A helix that displays only small side chains between its charged ones offers a binder little to grip. This site on a bacterial 2-iminobutanoate/2-iminopropanoate deaminase posed that problem: alanine, valine and threonine lay among glutamates and a lysine, beside a proline-rich loop. A binder had to cover nonpolar surface while leaving nearby polar groups a partner, whether water or protein.

Target sequence: MKKVFGKAAVPLSMAVRAGDYVYVSGQVPVVDGKVVEGGIEAQTAAVLDHVTAVLETAGCTMSDVVKTFAILTSASDFEAFNKVYATYFPVEPPARTTVEAGLMAADIMVEIEAIAYKPIG

Starting minibinder, 67 residues: RPRRPSRANEAIYRRHYGPEFFRARSYDEAIAFARRRGLPYLVRRFRDMRARGIDLRQFVAPEEERR

All structures and shifts in binding described here were predicted by computation, and none was measured.

At the start, the binder's helix 1 lay along target residues Glu79 to Thr87, its helix 4 reached across to target Glu41 through Glu56, and its N-terminal loop and helix 5 met the loop around target Pro90. At each step, a script made one or more changes to the incumbent, the best design so far. Residues belong to the binder unless assigned to the target.

## Step 1: Ser6Ile and Arg45Asn

With Ser6Ile and Arg45Asn, the modelled interface deteriorated. Ser6 had formed a backbone hydrogen bond with target Pro90, while Arg45 had bonded to the backbone of target Thr87 and rested against target Tyr88. The variant could not be placed reliably. Asparagine may have been too short to replace arginine, but the two changes were not separated.

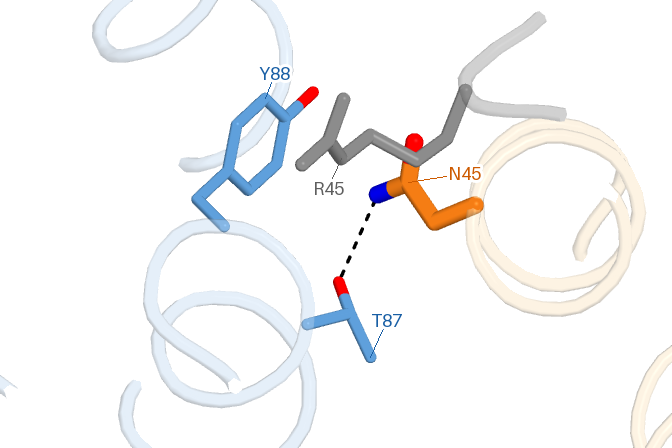
Arg45Asn beside target Thr87 and Tyr88, with the old side chain gray, the new one orange and target residues blue. The close-ups each come from a single predicted structure, whose polar contacts are dashed; some don't hold up in repeat predictions, and the text doesn't count them.

## Step 2: Asn9Ala

Asn9Ala made the modelled interface deteriorate sharply. From helix 1, Asn9 had touched target Ala86 and hydrogen-bonded to the target backbone at Phe89 and Pro90. Alanine's methyl group cannot form such bonds, which may explain why, in this starting background, no dependable binding arrangement emerged.

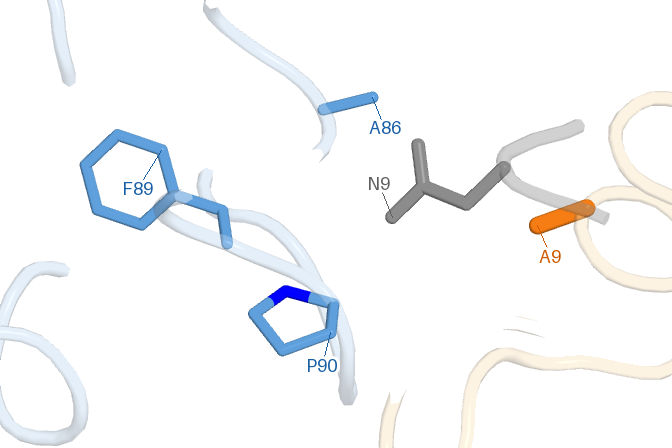
Asn9Ala, laid onto the earlier pose, with target Ala86, Phe89 and Pro90.

## Step 3: Tyr17Phe, Tyr41Trp and Gln58Tyr

Tyr17Phe, Tyr41Trp and Gln58Tyr together improved the modelled interface, and all three entered the incumbent. In helix 4, Trp41 kept the tyrosine's contacts with target Glu41, Ala45 and Val84, reached target Thr87 and added a hydrogen bond to target Glu41. A broad indole with an NH donor plausibly suited this nonpolar patch with an acidic edge.

Phe17 gave up a hydrogen bond to the backbone of target Lys83 but still lay against target Lys83 and Thr87. Tyr58 covered target Pro90 and Val91, as glutamine had. Elsewhere, Arg45 gained packing against target Thr87 and Leu42 lost it. No single change could be credited.

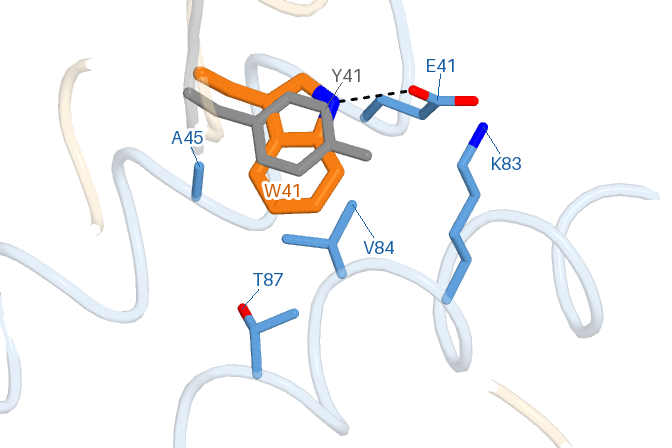
Tyr41Trp among target Glu41, Ala45, Lys83, Val84 and Thr87.

## Step 4: Pro2Val and Phe59Leu

After Pro2Val and Phe59Leu, the modelled interface improved, and both were carried forward. Position 2 had no lasting target contact before or after. In helix 5, Leu59 met target Thr87 and Pro90 just as phenylalanine had. Some interactions elsewhere disappeared, including the hydrogen bond from His16 to target Glu79, so the contacts did not explain the gain.

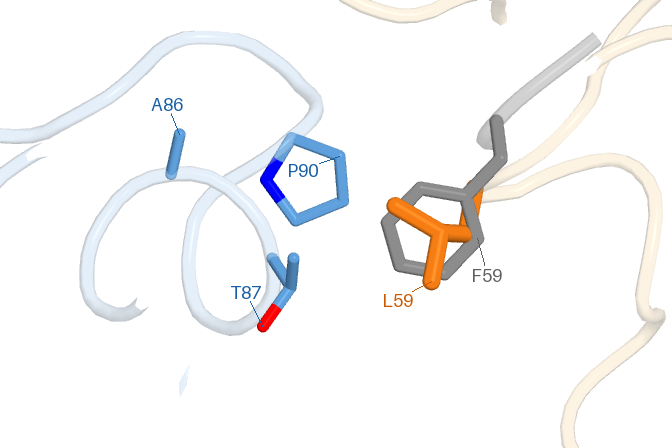
Phe59Leu next to target Ala86, Thr87 and Pro90.

## Step 5: Ser6Phe

Ser6Phe left the modelled interface about as it was, and the incumbent stayed. This loop residue's backbone hydrogen bond moved from target Pro90 to target Glu92, while Pro5 and Asn9 lost contacts with that proline. The new bond may have offset those losses.

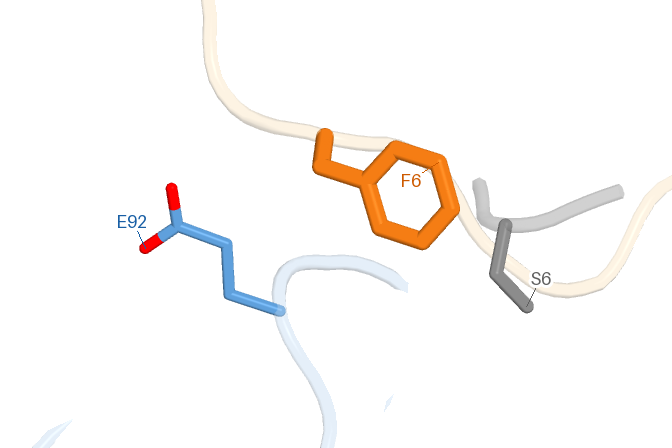
Ser6Phe near target Glu92, with the old binder laid onto the new pose.

## Step 6: Ile12Trp and Leu42Asn

Ile12Trp and Leu42Asn brought a large deterioration of the modelled interface. Ile12 had sat against target Ala86, whereas Leu42 no longer touched the target consistently. The variant's placement was too uncertain to give new contacts. Tryptophan may have crowded the target helix, or polar asparagine may have unsettled the binder's helix 4.

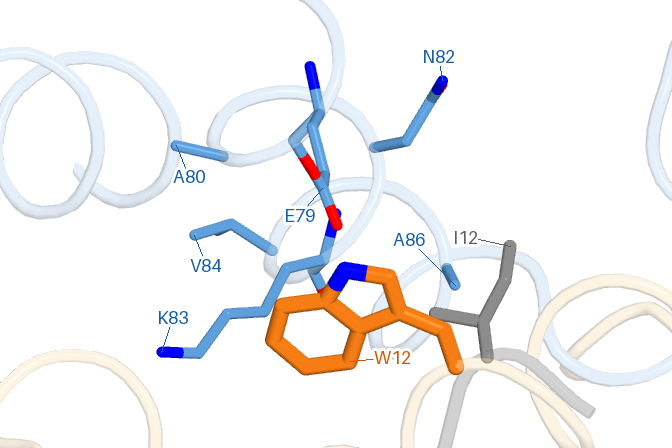
Ile12Trp, laid onto the earlier pose, near target Asn82, Lys83 and Ala86.

## Step 7: Arg45Thr, Tyr58Arg and Leu59Tyr

When Arg45Thr, Tyr58Arg and Leu59Tyr were combined, the modelled interface deteriorated severely, leaving no trustworthy complex. The original residues had covered the target from Thr87 to Val91. Threonine probably could not reach arginine's backbone partner, and the other changes brought charge and a hydroxyl toward largely nonpolar surface. Any of them could have been responsible.

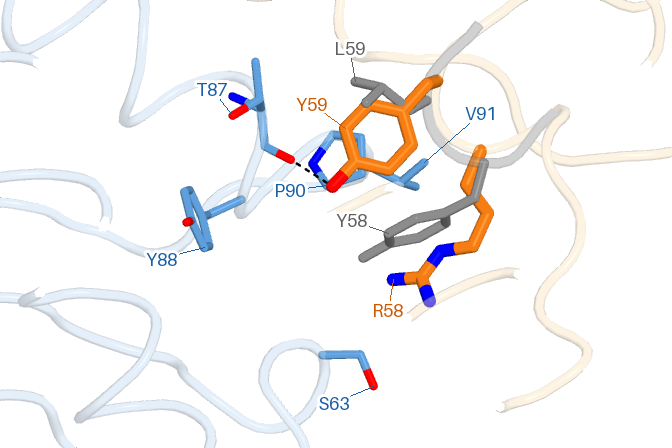
Leu59Tyr and Tyr58Arg with target Thr87, Tyr88, Pro90 and Val91.

## Step 8: Phe17Met

Phe17Met alone caused the modelled interface to deteriorate greatly. The ring had rested on target Lys83 and Thr87, and the methionine variant found no clear position on the target. Since both tyrosine and phenylalanine had served here, a flat, rigid ring seemed to matter beyond simple hydrophobicity.

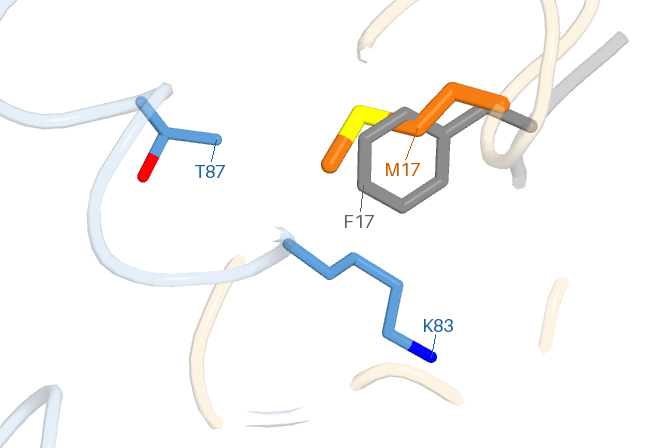
Phe17Met beside target Lys83 and Thr87.

## Step 9: Asn9Trp

With Asn9Trp, the modelled interface deteriorated steeply, and the bound arrangement became uncertain. Asparagine had fitted where the target helix gave way to the loop, bonding to the backbone of target Phe89 and Pro90. An indole was probably too bulky to sit there in the same way.

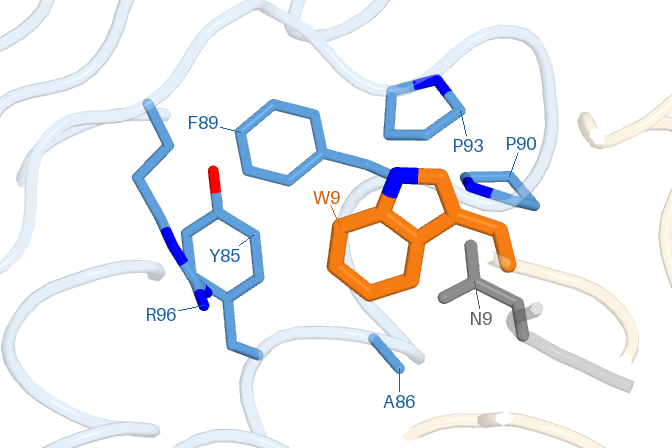
Asn9Trp near target Ala86, Phe89, Pro90 and Pro93.

## Step 10: Phe17Ile, Arg44Asn and Arg52Leu

Phe17Ile, Arg44Asn and Arg52Leu produced a major deterioration in the modelled interface, with no credible placement. Isoleucine removed the ring lying on target Lys83 and Thr87, and leucine could not keep Arg52's salt bridge to target Glu56. Arg44 had already lost its initial pairing with target Asp49. Step 8 suggested that losing the ring might have been enough.

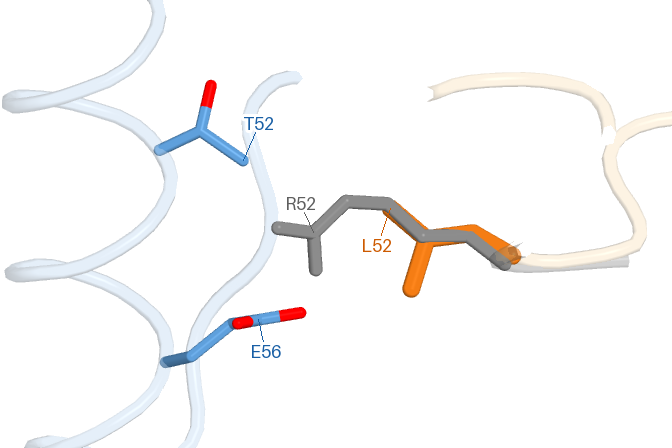
Arg52Leu, laid onto the earlier pose, with target Thr52 and Glu56.

## Step 11: Ser6Thr

Ser6Thr made no appreciable difference to the modelled interface and was not kept. Threonine preserved the backbone hydrogen bond with target Pro90 and also touched target Pro93. A bond between backbones needs no particular side chain, which may explain why both threonine and phenylalanine were tolerated.

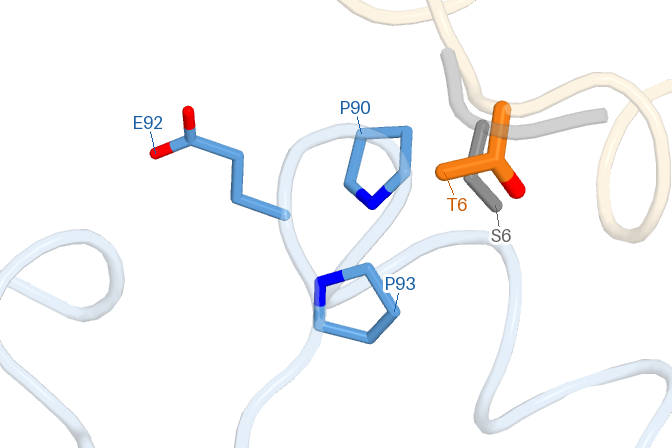
Ser6Thr alongside target Pro90, Glu92 and Pro93.

## Step 12: Ile12Val and His16Tyr

Under Ile12Val and His16Tyr, the modelled interface deteriorated heavily. Ile12 had contacted target Ala86, and His16 had lain against target Glu79 and Lys83; the new contacts could not be established. Valine only trimmed a carbon, so the larger tyrosine between charged neighbours was the likelier cause, though it was never tried alone.

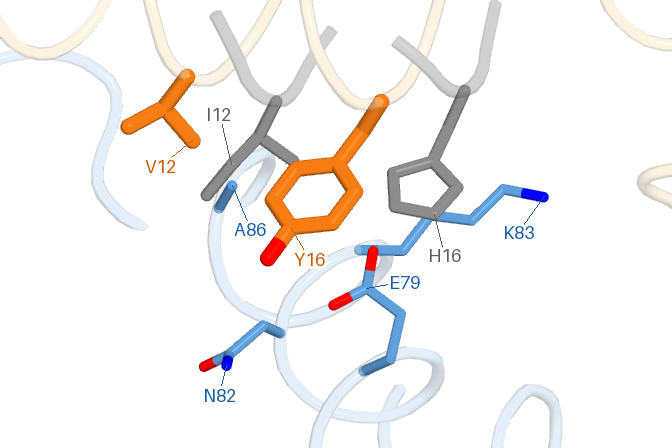
His16Tyr and Ile12Val with target Glu79, Asn82, Lys83 and Ala86.

## Step 13: Ile12Met, Tyr13Phe and Leu59Phe

Ile12Met, Tyr13Phe and Leu59Phe made the modelled interface deteriorate drastically, and no reliable complex resulted. The replaced residues had gathered around target Ala86, Thr87 and Pro90. Phe59 had been accommodated in earlier designs, so suspicion fell more on the flexible methionine and the loss of Tyr13's hydroxyl.

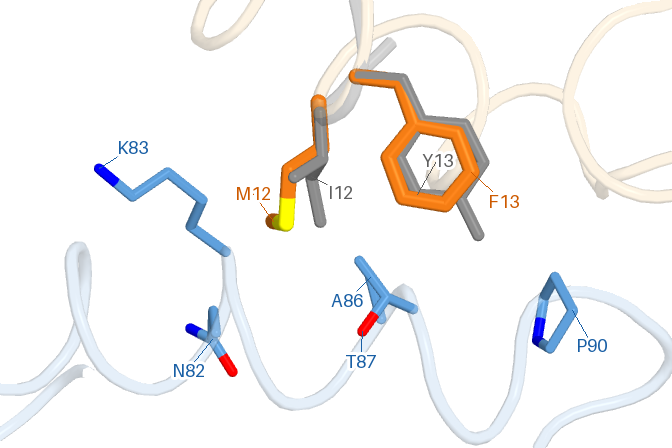
Tyr13Phe and Ile12Met near target Lys83, Ala86, Thr87 and Pro90.

## Step 14: Tyr13Phe

When Tyr13Phe was tried by itself, the modelled interface deteriorated. The ring still lay on target Ala86 and Thr87 and even reached target Pro90, but the hydrogen bond to the backbone of target Ala86 was gone. Extra packing apparently did not repay that bond. The larger setback in step 13 implied that its other changes had contributed too.

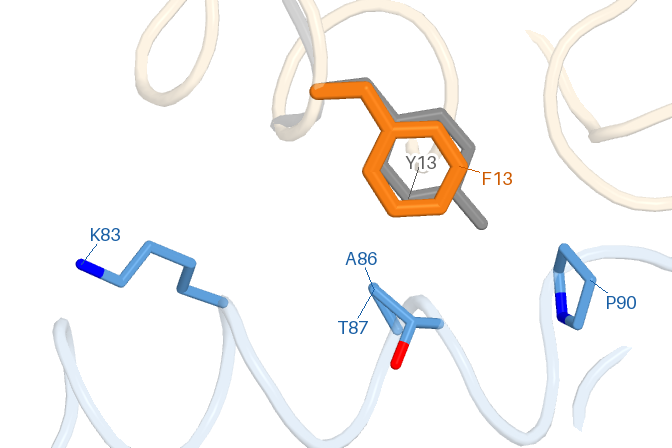
Tyr13Phe with target Lys83, Ala86, Thr87 and Pro90.

## Step 15: Ser6Trp, Asn9Tyr and Ile12Asn

Ser6Trp, Asn9Tyr and Ile12Asn led to a severe deterioration of the modelled interface, and the binder's position was left unresolved. Two large rings replaced small residues that had bonded to the target loop, while a polar amide replaced the hydrocarbon against target Ala86. Crowding and lost nonpolar contact were both plausible causes.

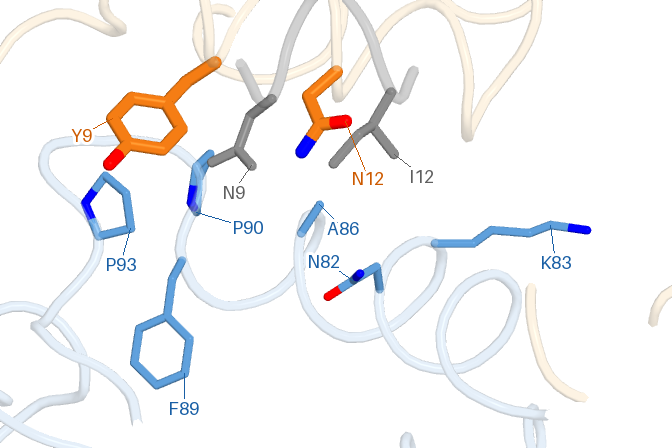
Asn9Tyr and Ile12Asn, laid onto the earlier pose, near target Asn82, Ala86, Phe89 and Pro90.

## Step 16: Glu64Ser

Glu64Ser improved the modelled interface and became part of the incumbent. Neither residue made a persistent target contact from the binder's C-terminal loop, so the contacts offered no explanation. Removing a negative charge might have helped opposite a site rich in acidic residues, but that remained conjecture.

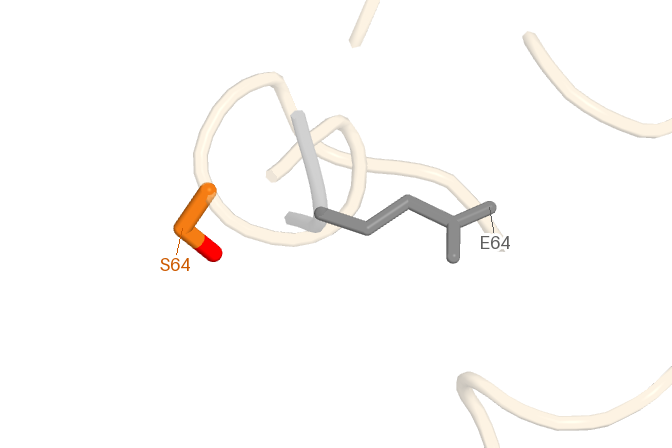
Glu64Ser, with the old binder laid onto the new pose and no target residue near enough to draw.

## Step 17: Arg4Gly

Following Arg4Gly, the modelled interface deteriorated. Both residues only grazed target Pro90 and Val91, although Trp41 lost its packing against target Glu41 in the variant. Glycine may have loosened the binder's loop, or the positive charge may have mattered at a distance; the local contacts did not settle it.

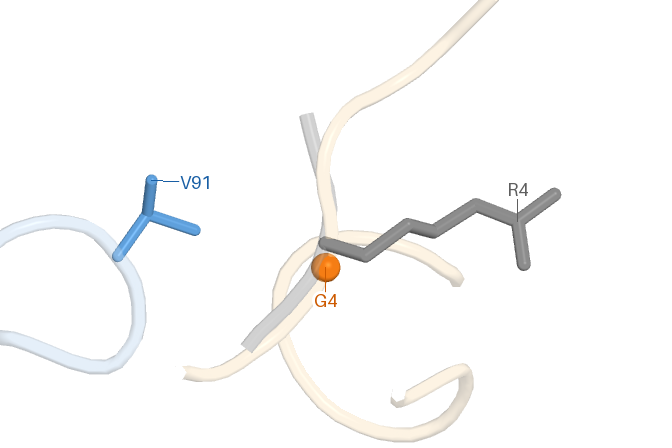
Arg4Gly near target Val91.

## Step 18: Tyr13Trp, Arg15Lys and Tyr58His

With Tyr13Trp, Arg15Lys and Tyr58His, the modelled interface deteriorated sharply. Lys15 kept the salt bridge to target Glu79, and His58 still covered target Pro90 and Val91. Trp13, however, bonded to the target backbone at Lys83 instead of Ala86. Ile12 likewise moved from target Ala86 to target Asn82 and Lys83, and Phe17 left target Thr87. The larger ring may have displaced helix 1, although its effect was not isolated.

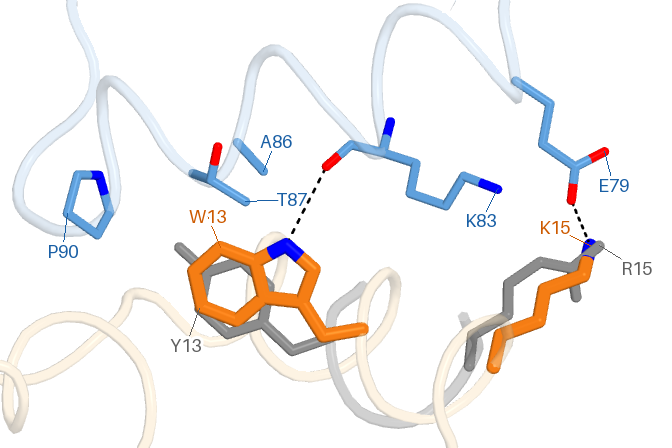
Tyr13Trp and Arg15Lys with target Glu79, Lys83, Ala86, Thr87 and Pro90.

## Step 19: Asn9Ala and Ile12Val

Asn9Ala with Ile12Val left the modelled interface essentially unchanged, so the incumbent stood. Ala9 lost asparagine's hydrogen bonds but touched target Pro90, Val12 stayed on target Ala86, and Ser6 gained a hydrogen bond to the backbone of target Pro90. Asn9Ala had been very costly in step 2. The new bond, the valine or the changes accepted since then may have cushioned it, a reminder that a substitution's effect can depend on its background.

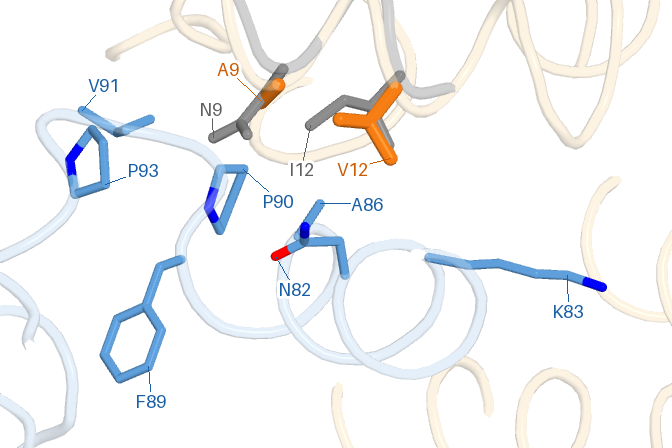
Asn9Ala and Ile12Val near target Asn82, Ala86, Phe89 and Pro90.

## The resulting design

The best design was the incumbent from step 16, carrying Pro2Val, Tyr17Phe, Tyr41Trp, Gln58Tyr, Phe59Leu and Glu64Ser. Its modelled interface was greatly improved over the start and was predicted with confidence.

Final sequence: RVRRPSRANEAIYRRHFGPEFFRARSYDEAIAFARRRGLPWLVRRFRDMRARGIDLRYLVAPESERR

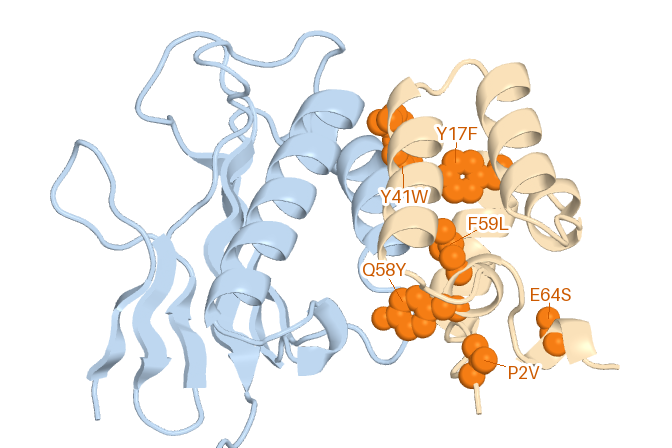
The whole final complex, with the target pale blue, the binder pale orange and side chains that differ from the start as orange spheres.

The predictions favored a binder that surrounded target Ala86, Thr87 and Pro90 with well-fitted side chains while hydrogen-bonding to the exposed backbone. The clearest preferences were tyrosine at position 13, for its ring and hydroxyl, and an aromatic ring at 17. Position 9 suited a small residue, with asparagine more dependable than alanine, and position 12 suited a branched aliphatic one. Trp41, Tyr58 and Leu59 covered nonpolar surface, though each arrived alongside other changes. Position 6 bonded through its backbone and allowed some variety.

Around this core, Arg45 reached the backbone of target Thr87, while Arg3, Arg15 and Arg52 paired with target Glu92, Glu79 and Glu56, respectively. Asp48 remained close to target Asp49, a possible repulsion that went untested. The predictions disfavored bulky rings at position 9, loss of the hydroxyl at 13 or the ring at 17, and glycine at 4. Less certainly, because the changes came in groups, they also argued against larger rings at 12, 13 and 16 and a short side chain at 45.